# Interface swaps in a minibinder against prophage ps3 protein 01

The target was prophage ps3 protein 01 from Bacillota.

Target sequence: MSCMNYEDLSNYIIAYCNSHNLEISNKKLQKLMYYCQAWSLALNDEKLISNGFEAWRHGAVLRPLYFKYSKCGYNNIHMDANLVNNILESAMSNISDYKLNIINKVLETYSSYTANELEAMNHQEIPWIEARGDLNDSEICDEVIDTDLMKRYYKSKALERGMKEVKNNIFKFSPARLKKAQDNLRKKEVFKVNEDNYVEYEKFILNSYEATLDTTERAEYGRTI

Starting binder sequence: MTKIEQFRAKAEEIGLSKVEIVQILNIFRDDSPEELLSLIQEIKDQAESNGVDATEALARLLR

Structure prediction before any mutation:
């Protein structure tokens, strides 16, 4: 198992987007690179590139690649048509079939999203949230996103619904709530609630809340009943 | 009404089922009733801004 060069991956992504008449900015490139890595970890159990991604304010970033294209600002990265054709034609001989299959699946799924849509998706996903820790959305962060957490998170997502995203629905739940929900769902003692057991479990939970009431409030409640 | 009763009433008001309400209590059992009410408001806001029902918004939170 060997990683591919991150510049080769980035060149393929840019060529793909140019050949499909899709916009590809520095920001969008970073996110597509991230999702290629994320889904390689989830589906092939291996890193696609050796590099880590940092949890920047606007989502995951591969630092050296960001600075390579920083002069483009918000503009599309354009590649000469002959170079585009050469990259796409040589991909079958330069990239192993199973890696190219993952890359193409990711691009088919994500490349039609805008950079801002991809940022919004990143902000709702545990790997970026965990790397940010307690930082708010405006704070600078360069912590590396944990690849083991990426593997677990996207593998779990693959089992549930695959790579699919609902293009028209971008949720913005607070990161703290998303993290808490995921942490609590992984605990072994959390019962699976269903039509058969919810009444019993509700009684258990409500008794727990009553047990934690202030003594004064509890005493008053008991006397009025 | 107690604060936990207010939580349940508001959750039903936005269209969550009894099973879904207990699922929230199960997952967020360490939260105060005030935090649970705030969560219901967040679910409502996300459902409205995305044009989906509360069940779908909850499902997305729990992913």

All structures and changes in binding reported here were predicted, not measured.

## Candidate 1

The swaps N26D, S38N, L39A and E42L were predicted to disfavor binding, and the starting design remained the reference. Binder Asn26 had hydrogen-bonded to target Tyr201 and the Phe191 backbone, while binder Ser38, Leu39 and Glu42 had all engaged target Arg177. The candidate could not be placed reliably on the target. Removing both a salt bridge and nonpolar packing at Arg177 may have contributed.

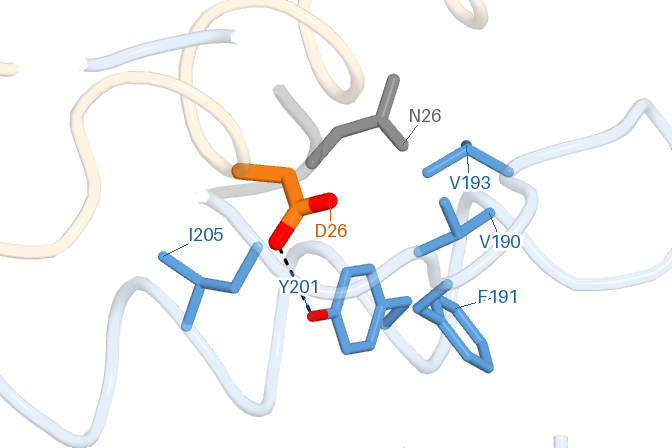
Binder swap N26D, with the old side chain in gray, the new one in orange, and target residues including Phe191, Val193 and Tyr201 in blue. Each close-up shows one of several predicted models, with close polar atoms joined by dashes; a bond that most other predictions lack is treated as absent in the text.

## Candidate 2

The predicted affinity conferred by N26G, P33L and L61F far exceeded that of the reference, and all three swaps were carried forward. In binder helix 4, Phe61 kept the leucine's contacts with target Phe173, Arg177 and Leu178 and also reached Ala181, suggesting that the larger ring filled this patch better.

Binder Gly26 gave up the asparagine's hydrogen bonds, and Leu33 lost the proline's contact with target Tyr209. Elsewhere, binder Gln23 gained a hydrogen bond to the target Val193 backbone, and binder Asp30 a salt bridge with target Lys188. No single swap could be credited with the gain.

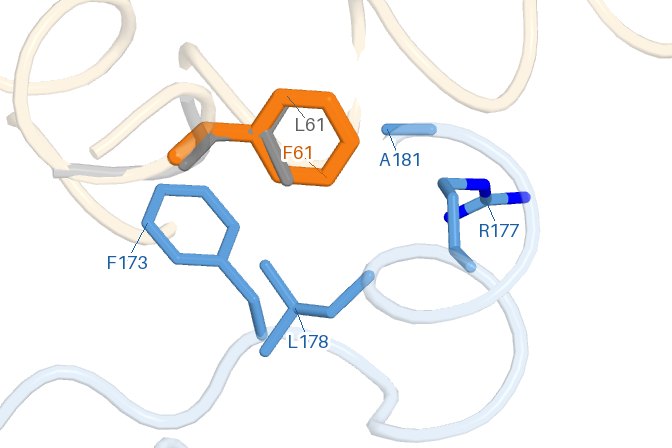
Binder swap L61F beside target Phe173, Arg177, Leu178 and Ala181.

## Candidate 3

Following V19Y, D30E, R60K and F61L, the binder was expected to bind far less tightly than the reference. No dependable complex emerged. Binder Val19 had fitted against target Val193, Asn194, Glu195 and Tyr198, where a tyrosine may have been too bulky. The candidate also gave up the Phe61 ring that had reached target Ala181.

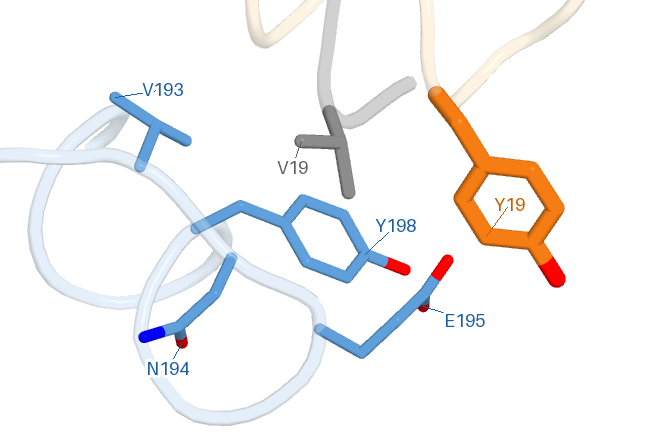
Binder swap V19Y, overlaid on the reference pose, near target Val193, Asn194, Glu195 and Tyr198.

## Candidate 4

In the variant with I27V, F28L, D31E and S32P, modelled binding was stronger than in the reference, and this candidate became the new reference. At the end of binder helix 2, Val27 kept its contacts with target Asn184 and Leu185 and added Ala181. Binder Leu28 still lay against Ala181 but left target Lys180, and its backbone hydrogen-bonded to target Tyr209.

In the adjoining loop, the longer Glu31 retained the salt bridge with target Lys180, packed against that lysine and made its own backbone hydrogen bond to Tyr209. Binder Pro32 had no lasting target contact but may have stiffened the loop. Binder Glu35 also gained a salt bridge with target Arg177. The individual contributions were not separated.

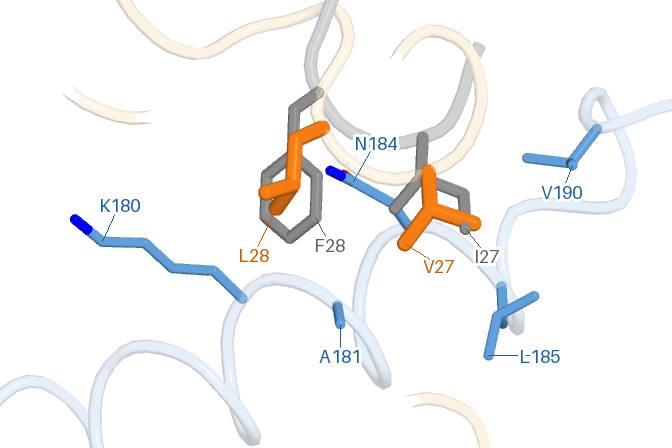
Binder swaps I27V and F28L near target Lys180, Ala181, Asn184 and Leu185.

## Candidate 5

Together, V52A, R60Y and L62E strongly disfavored binding in the prediction, which left the binder's position uncertain. Binder Val52 and Arg60 had both covered target Phe171, and alanine probably offered that ring less surface. Binder Leu62 had only grazed target Gln182 and Leu185, but a charge may have been poorly suited to the vicinity of a leucine.

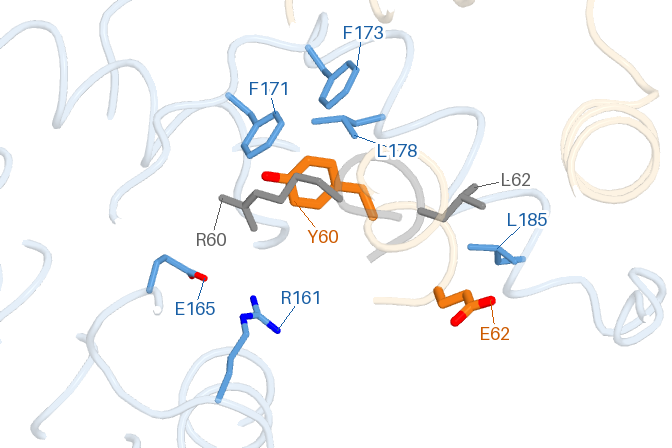
Binder swaps R60Y and L62E, overlaid on the reference pose, near target Phe171, Phe173, Leu178 and Leu185.

## Candidate 6

The computed affinity with R29E, S38R, L39F and E42W trailed far behind that of the reference, and no reliable arrangement was found. Binder Arg29 had paired with target Glu189, so glutamate plausibly turned attraction into repulsion. Near target Arg177, the binder lost the acidic Glu42 and acquired an arginine and two bulky rings, probably a poor match for a positive side chain already closely surrounded.

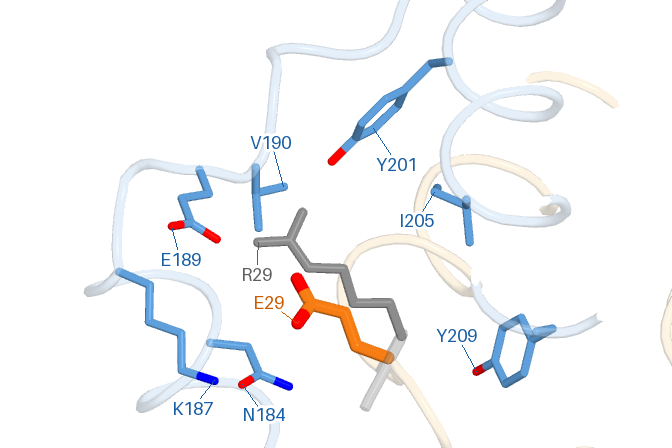
Binder swap R29E, overlaid on the reference pose, near target Lys187, Glu189, Tyr201 and Tyr209.

## Candidate 7

After V22L, L28G, E35L and I43L, the binder was predicted to hold the target far less tightly, and it shifted position. Binder Leu22 lost the valine's contact with target Val193, and Gly28 had no side chain to offer target Ala181. Binder Leu35 exchanged a salt bridge for packing against target Phe173, Arg177 and Ala181, while Leu43 made no consistent contact.

Binder Val19 also withdrew from target Asn194 and Glu195, and binder Leu25 moved from target Ile205 to Tyr209. The new packing apparently did not make up for the displacement of helix 2.

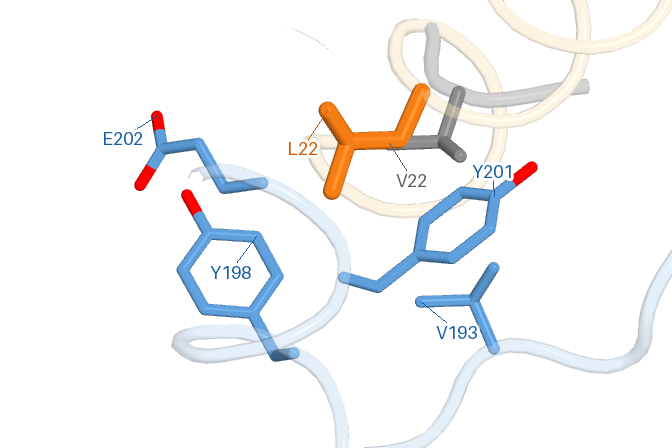
Binder swap V22L, with the old binder overlaid on the new pose, near target Val193, Tyr198, Tyr201 and Glu202.

## Candidate 8

In the variant carrying K18N, L25R and L62E, predicted binding was far weaker than in the reference. New contacts could not be assigned with confidence. Binder Leu25 had rested on target Ile205, and arginine there would have pressed a charge against a nonpolar surface. The short Asn18 may also have failed to reach target Tyr198.

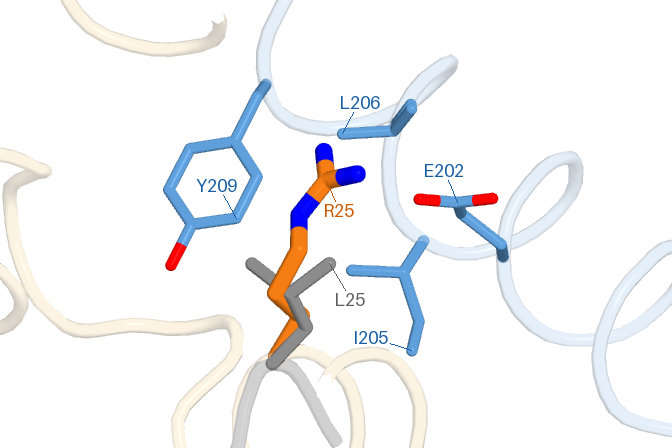
Binder swap L25R, overlaid on the reference pose, near target Glu202, Ile205, Leu206 and Tyr209.

## Candidate 9

The combination of V22G, E42G, Q46R and R60L was computed to disfavor binding heavily and gave no trustworthy complex. Binder Val22 had nestled among target Val193, Tyr198, Tyr201 and Glu202, and binder Glu42 had engaged target Phe173, Ser174 and Arg177. Glycine removed both side chains and, being a poor helix former, may also have loosened helices 2 and 3.

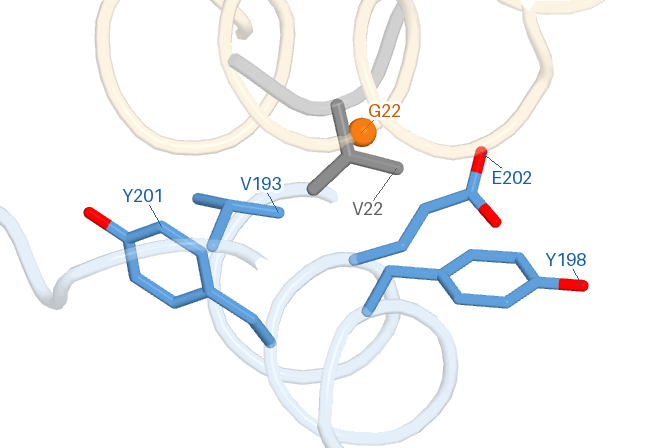
Binder swap V22G, overlaid on the reference pose, near target Val193, Tyr198, Tyr201 and Glu202.

## Candidate 10

The affinity expected from K18L, D30N and Q46K fell far short of the reference, and the binding geometry was unresolved. Binder Gln46 had lain along target Phe171 to Phe173 and hydrogen-bonded to the Lys172 backbone, a fit that lysine may not have reproduced. Neutral Asn30 could not maintain the salt bridge that binder Asp30 made with target Lys187 in this reference.

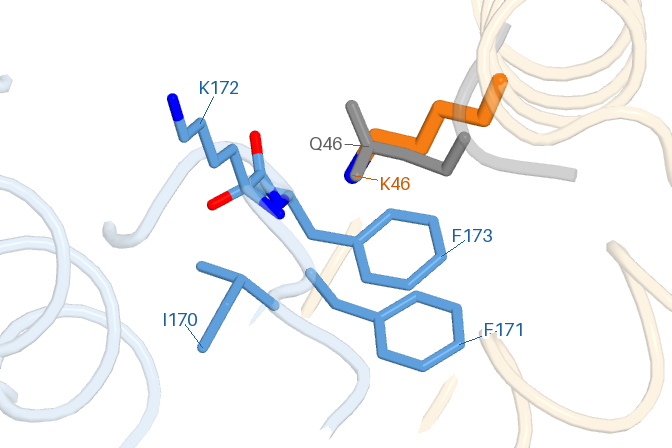
Binder swap Q46K beside target Ile170, Phe171, Lys172 and Phe173.

## Candidate 11

Following K18V, Q23R and S38D, the modelled binder bound far less tightly than the reference. Binder Val18 and Arg23 preserved the packing against target Tyr198 and Val193, respectively. Binder Asp38 lost the serine's hydrogen bond to target Arg177 and merely brushed it, despite their opposite charges. These modest changes did not explain the size of the loss.

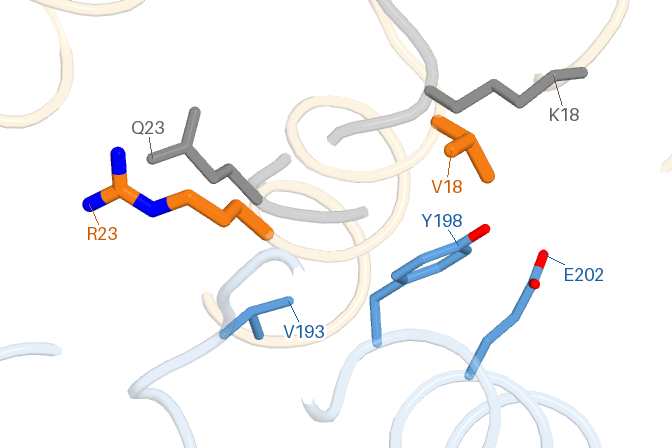
Binder swaps Q23R and K18V near target Val193, Tyr198 and Glu202.

## Candidate 12

With V19A, L36W, I43A and N50S, the computed association was far weaker than in the reference, with no well-defined placement. Shortening binder Val19 probably reduced packing on the target's Val193 loop, and serine may have been too short to replace the hydrogen bond from binder Asn50 to the target Ile170 backbone. Binder Leu36 and Ile43 had scarcely met the target, so those swaps may have acted through the binder's own fold.

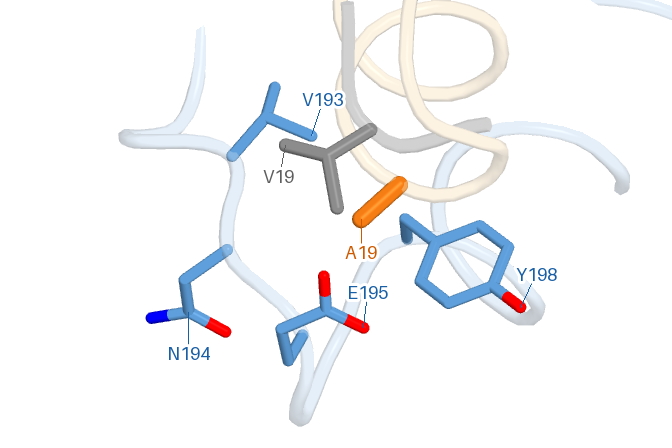
Binder swap V19A, overlaid on the reference pose, near target Val193, Asn194, Glu195 and Tyr198.

## Candidate 13

Introducing L25I, L28A, E35M and L39E was predicted to work strongly against binding, and no credible complex resulted. Binder Leu25, Leu28 and Leu39 had packed against target Ile205, Ala181 and Arg177, respectively, and changes in branching, size and charge may each have spoiled that fit. Methionine also removed the charge through which binder Glu35 had paired with Arg177.

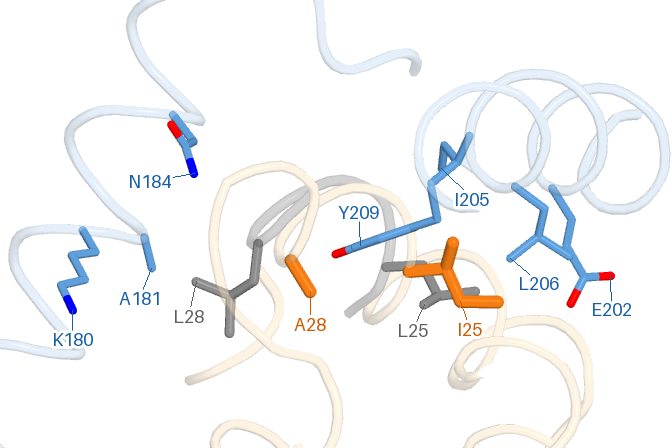
Binder swaps L25I and L28A, overlaid on the reference pose, near target Ala181, Asn184, Ile205 and Tyr209.

## Candidate 14

The modelled affinity conferred by L36K, F61L and R63E lay far below that of the reference, and the binder's placement was doubtful. Binder Arg63 had sat near the like charge of target Arg161 but had also paired with target Glu165, so glutamate may have exchanged one repulsion for another. Losing the binder's Phe61 ring and charging its nonpolar position 36 were other possible costs.

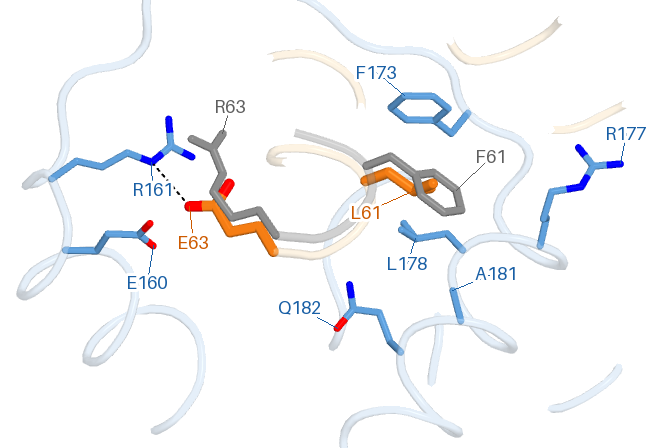
Binder swaps F61L and R63E near target Glu160, Arg161, Phe173, Leu178 and Ala181.

## Candidate 15

After K18R, L28I and R60I, the binder was expected to bind much less tightly than the reference. Binder Arg18 stayed on target Tyr198 and added a salt bridge with Glu202, and binder Ile60 still covered target Phe171 and Phe173. The evident loss was at binder Ile28, which lacked the leucine's packing on target Ala181 and its backbone hydrogen bond to Tyr209. Branching close to the backbone may have fitted poorly there, although that swap was not tested alone.

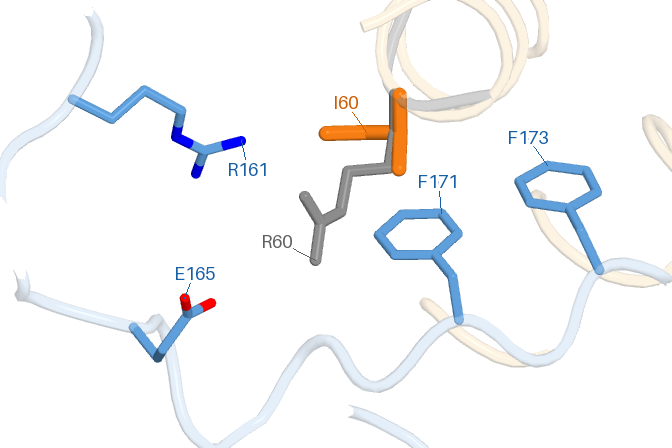
Binder swap R60I near target Arg161, Glu165, Phe171 and Phe173.

## Candidate 16

In the R29K, Q46H and R60F variant, predicted binding was far weaker than in the reference. Lysine kept the charge that binder Arg29 had presented to target Glu189, but with shorter reach. Rings replaced the binder's flexible Gln46 and Arg60 and may have crowded target Phe171 and Phe173. No reliable complex was available to distinguish these explanations.

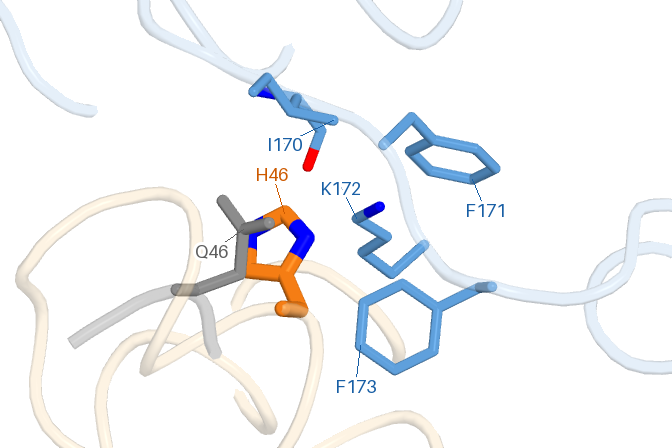
Binder swap Q46H beside target Ile170, Phe171, Lys172 and Phe173.

## Candidate 17

The swaps K18P, L37I and F61L greatly disfavored computed binding and left the binding mode unsettled. Proline replaced binder Lys18, which had leaned on target Tyr198, and may have distorted helix 2. Binder Leu37 had made no regular target contact. As in candidates 3 and 14, removing binder Phe61 accompanied a large loss, although always alongside other swaps.

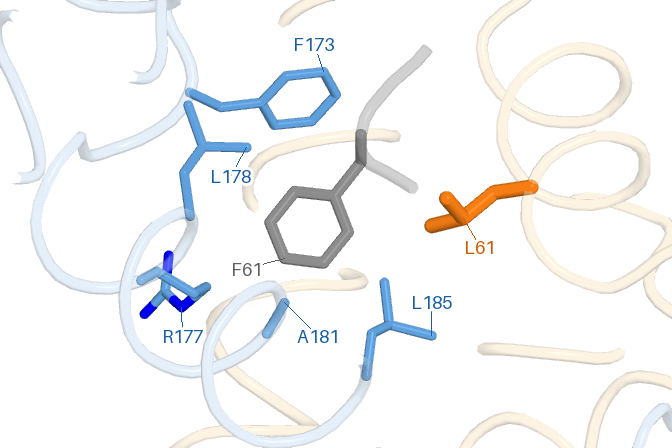
Binder swap F61L, overlaid on the reference pose, near target Phe173, Arg177, Leu178 and Ala181.

## Final design

Candidate 4 was the best design overall, with predicted binding far stronger than at the start and a confidently modelled interface. It carried N26G, I27V, F28L, D31E, S32P, P33L and L61F.

Final binder sequence: MTKIEQFRAKAEEIGLSKVEIVQILGVLRDEPLEELLSLIQEIKDQAESNGVDATEALARFLR

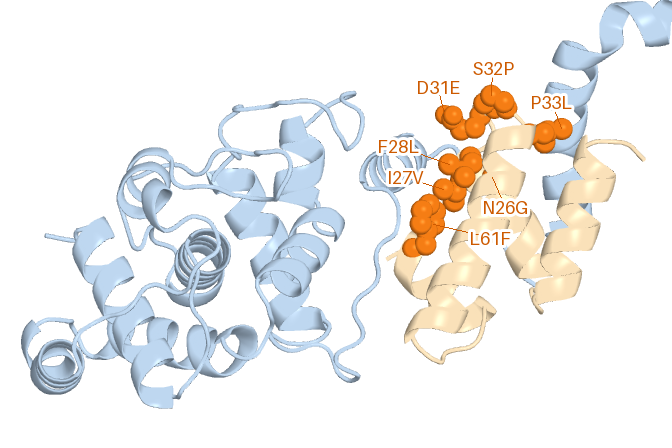
The whole final complex, with the target in pale blue, the binder in pale orange and side chains that differ from the start as orange spheres.

## What the predictions favored

Because swaps always came in groups, preferences at single positions were inferred. Along binder helix 2, the predictions favored closely fitting aliphatic side chains: Val19 and Val22 against target Val193 and Tyr198, Leu25 against target Ile205, and Val27 and Leu28 against target Ala181. Glycine was accommodated at binder position 26.

In binder helices 3 and 4, they favored an aromatic Phe61 against target Phe173, Leu178 and Ala181, and amides at Gln46 and Asn50 to hydrogen-bond with the target backbone on either side of Phe171. Binder Val52 and Arg60 covered that ring. Target Arg177 was best served by the binder's acidic Glu35 and Glu42, small polar Ser38 and nonpolar Leu39. In the binder loop, Arg29, Asp30 and Glu31 complemented the charges of target Glu189, Lys187 and Lys180, respectively.

The predictions disfavored combinations that resized binder Val19 or Val22, charged Leu25, shortened Leu28 or changed its branching, returned Phe61 to leucine, replaced Gln46, or removed the acids around target Arg177. An added salt bridge or new nonpolar contact did not rescue candidates that lost established packing.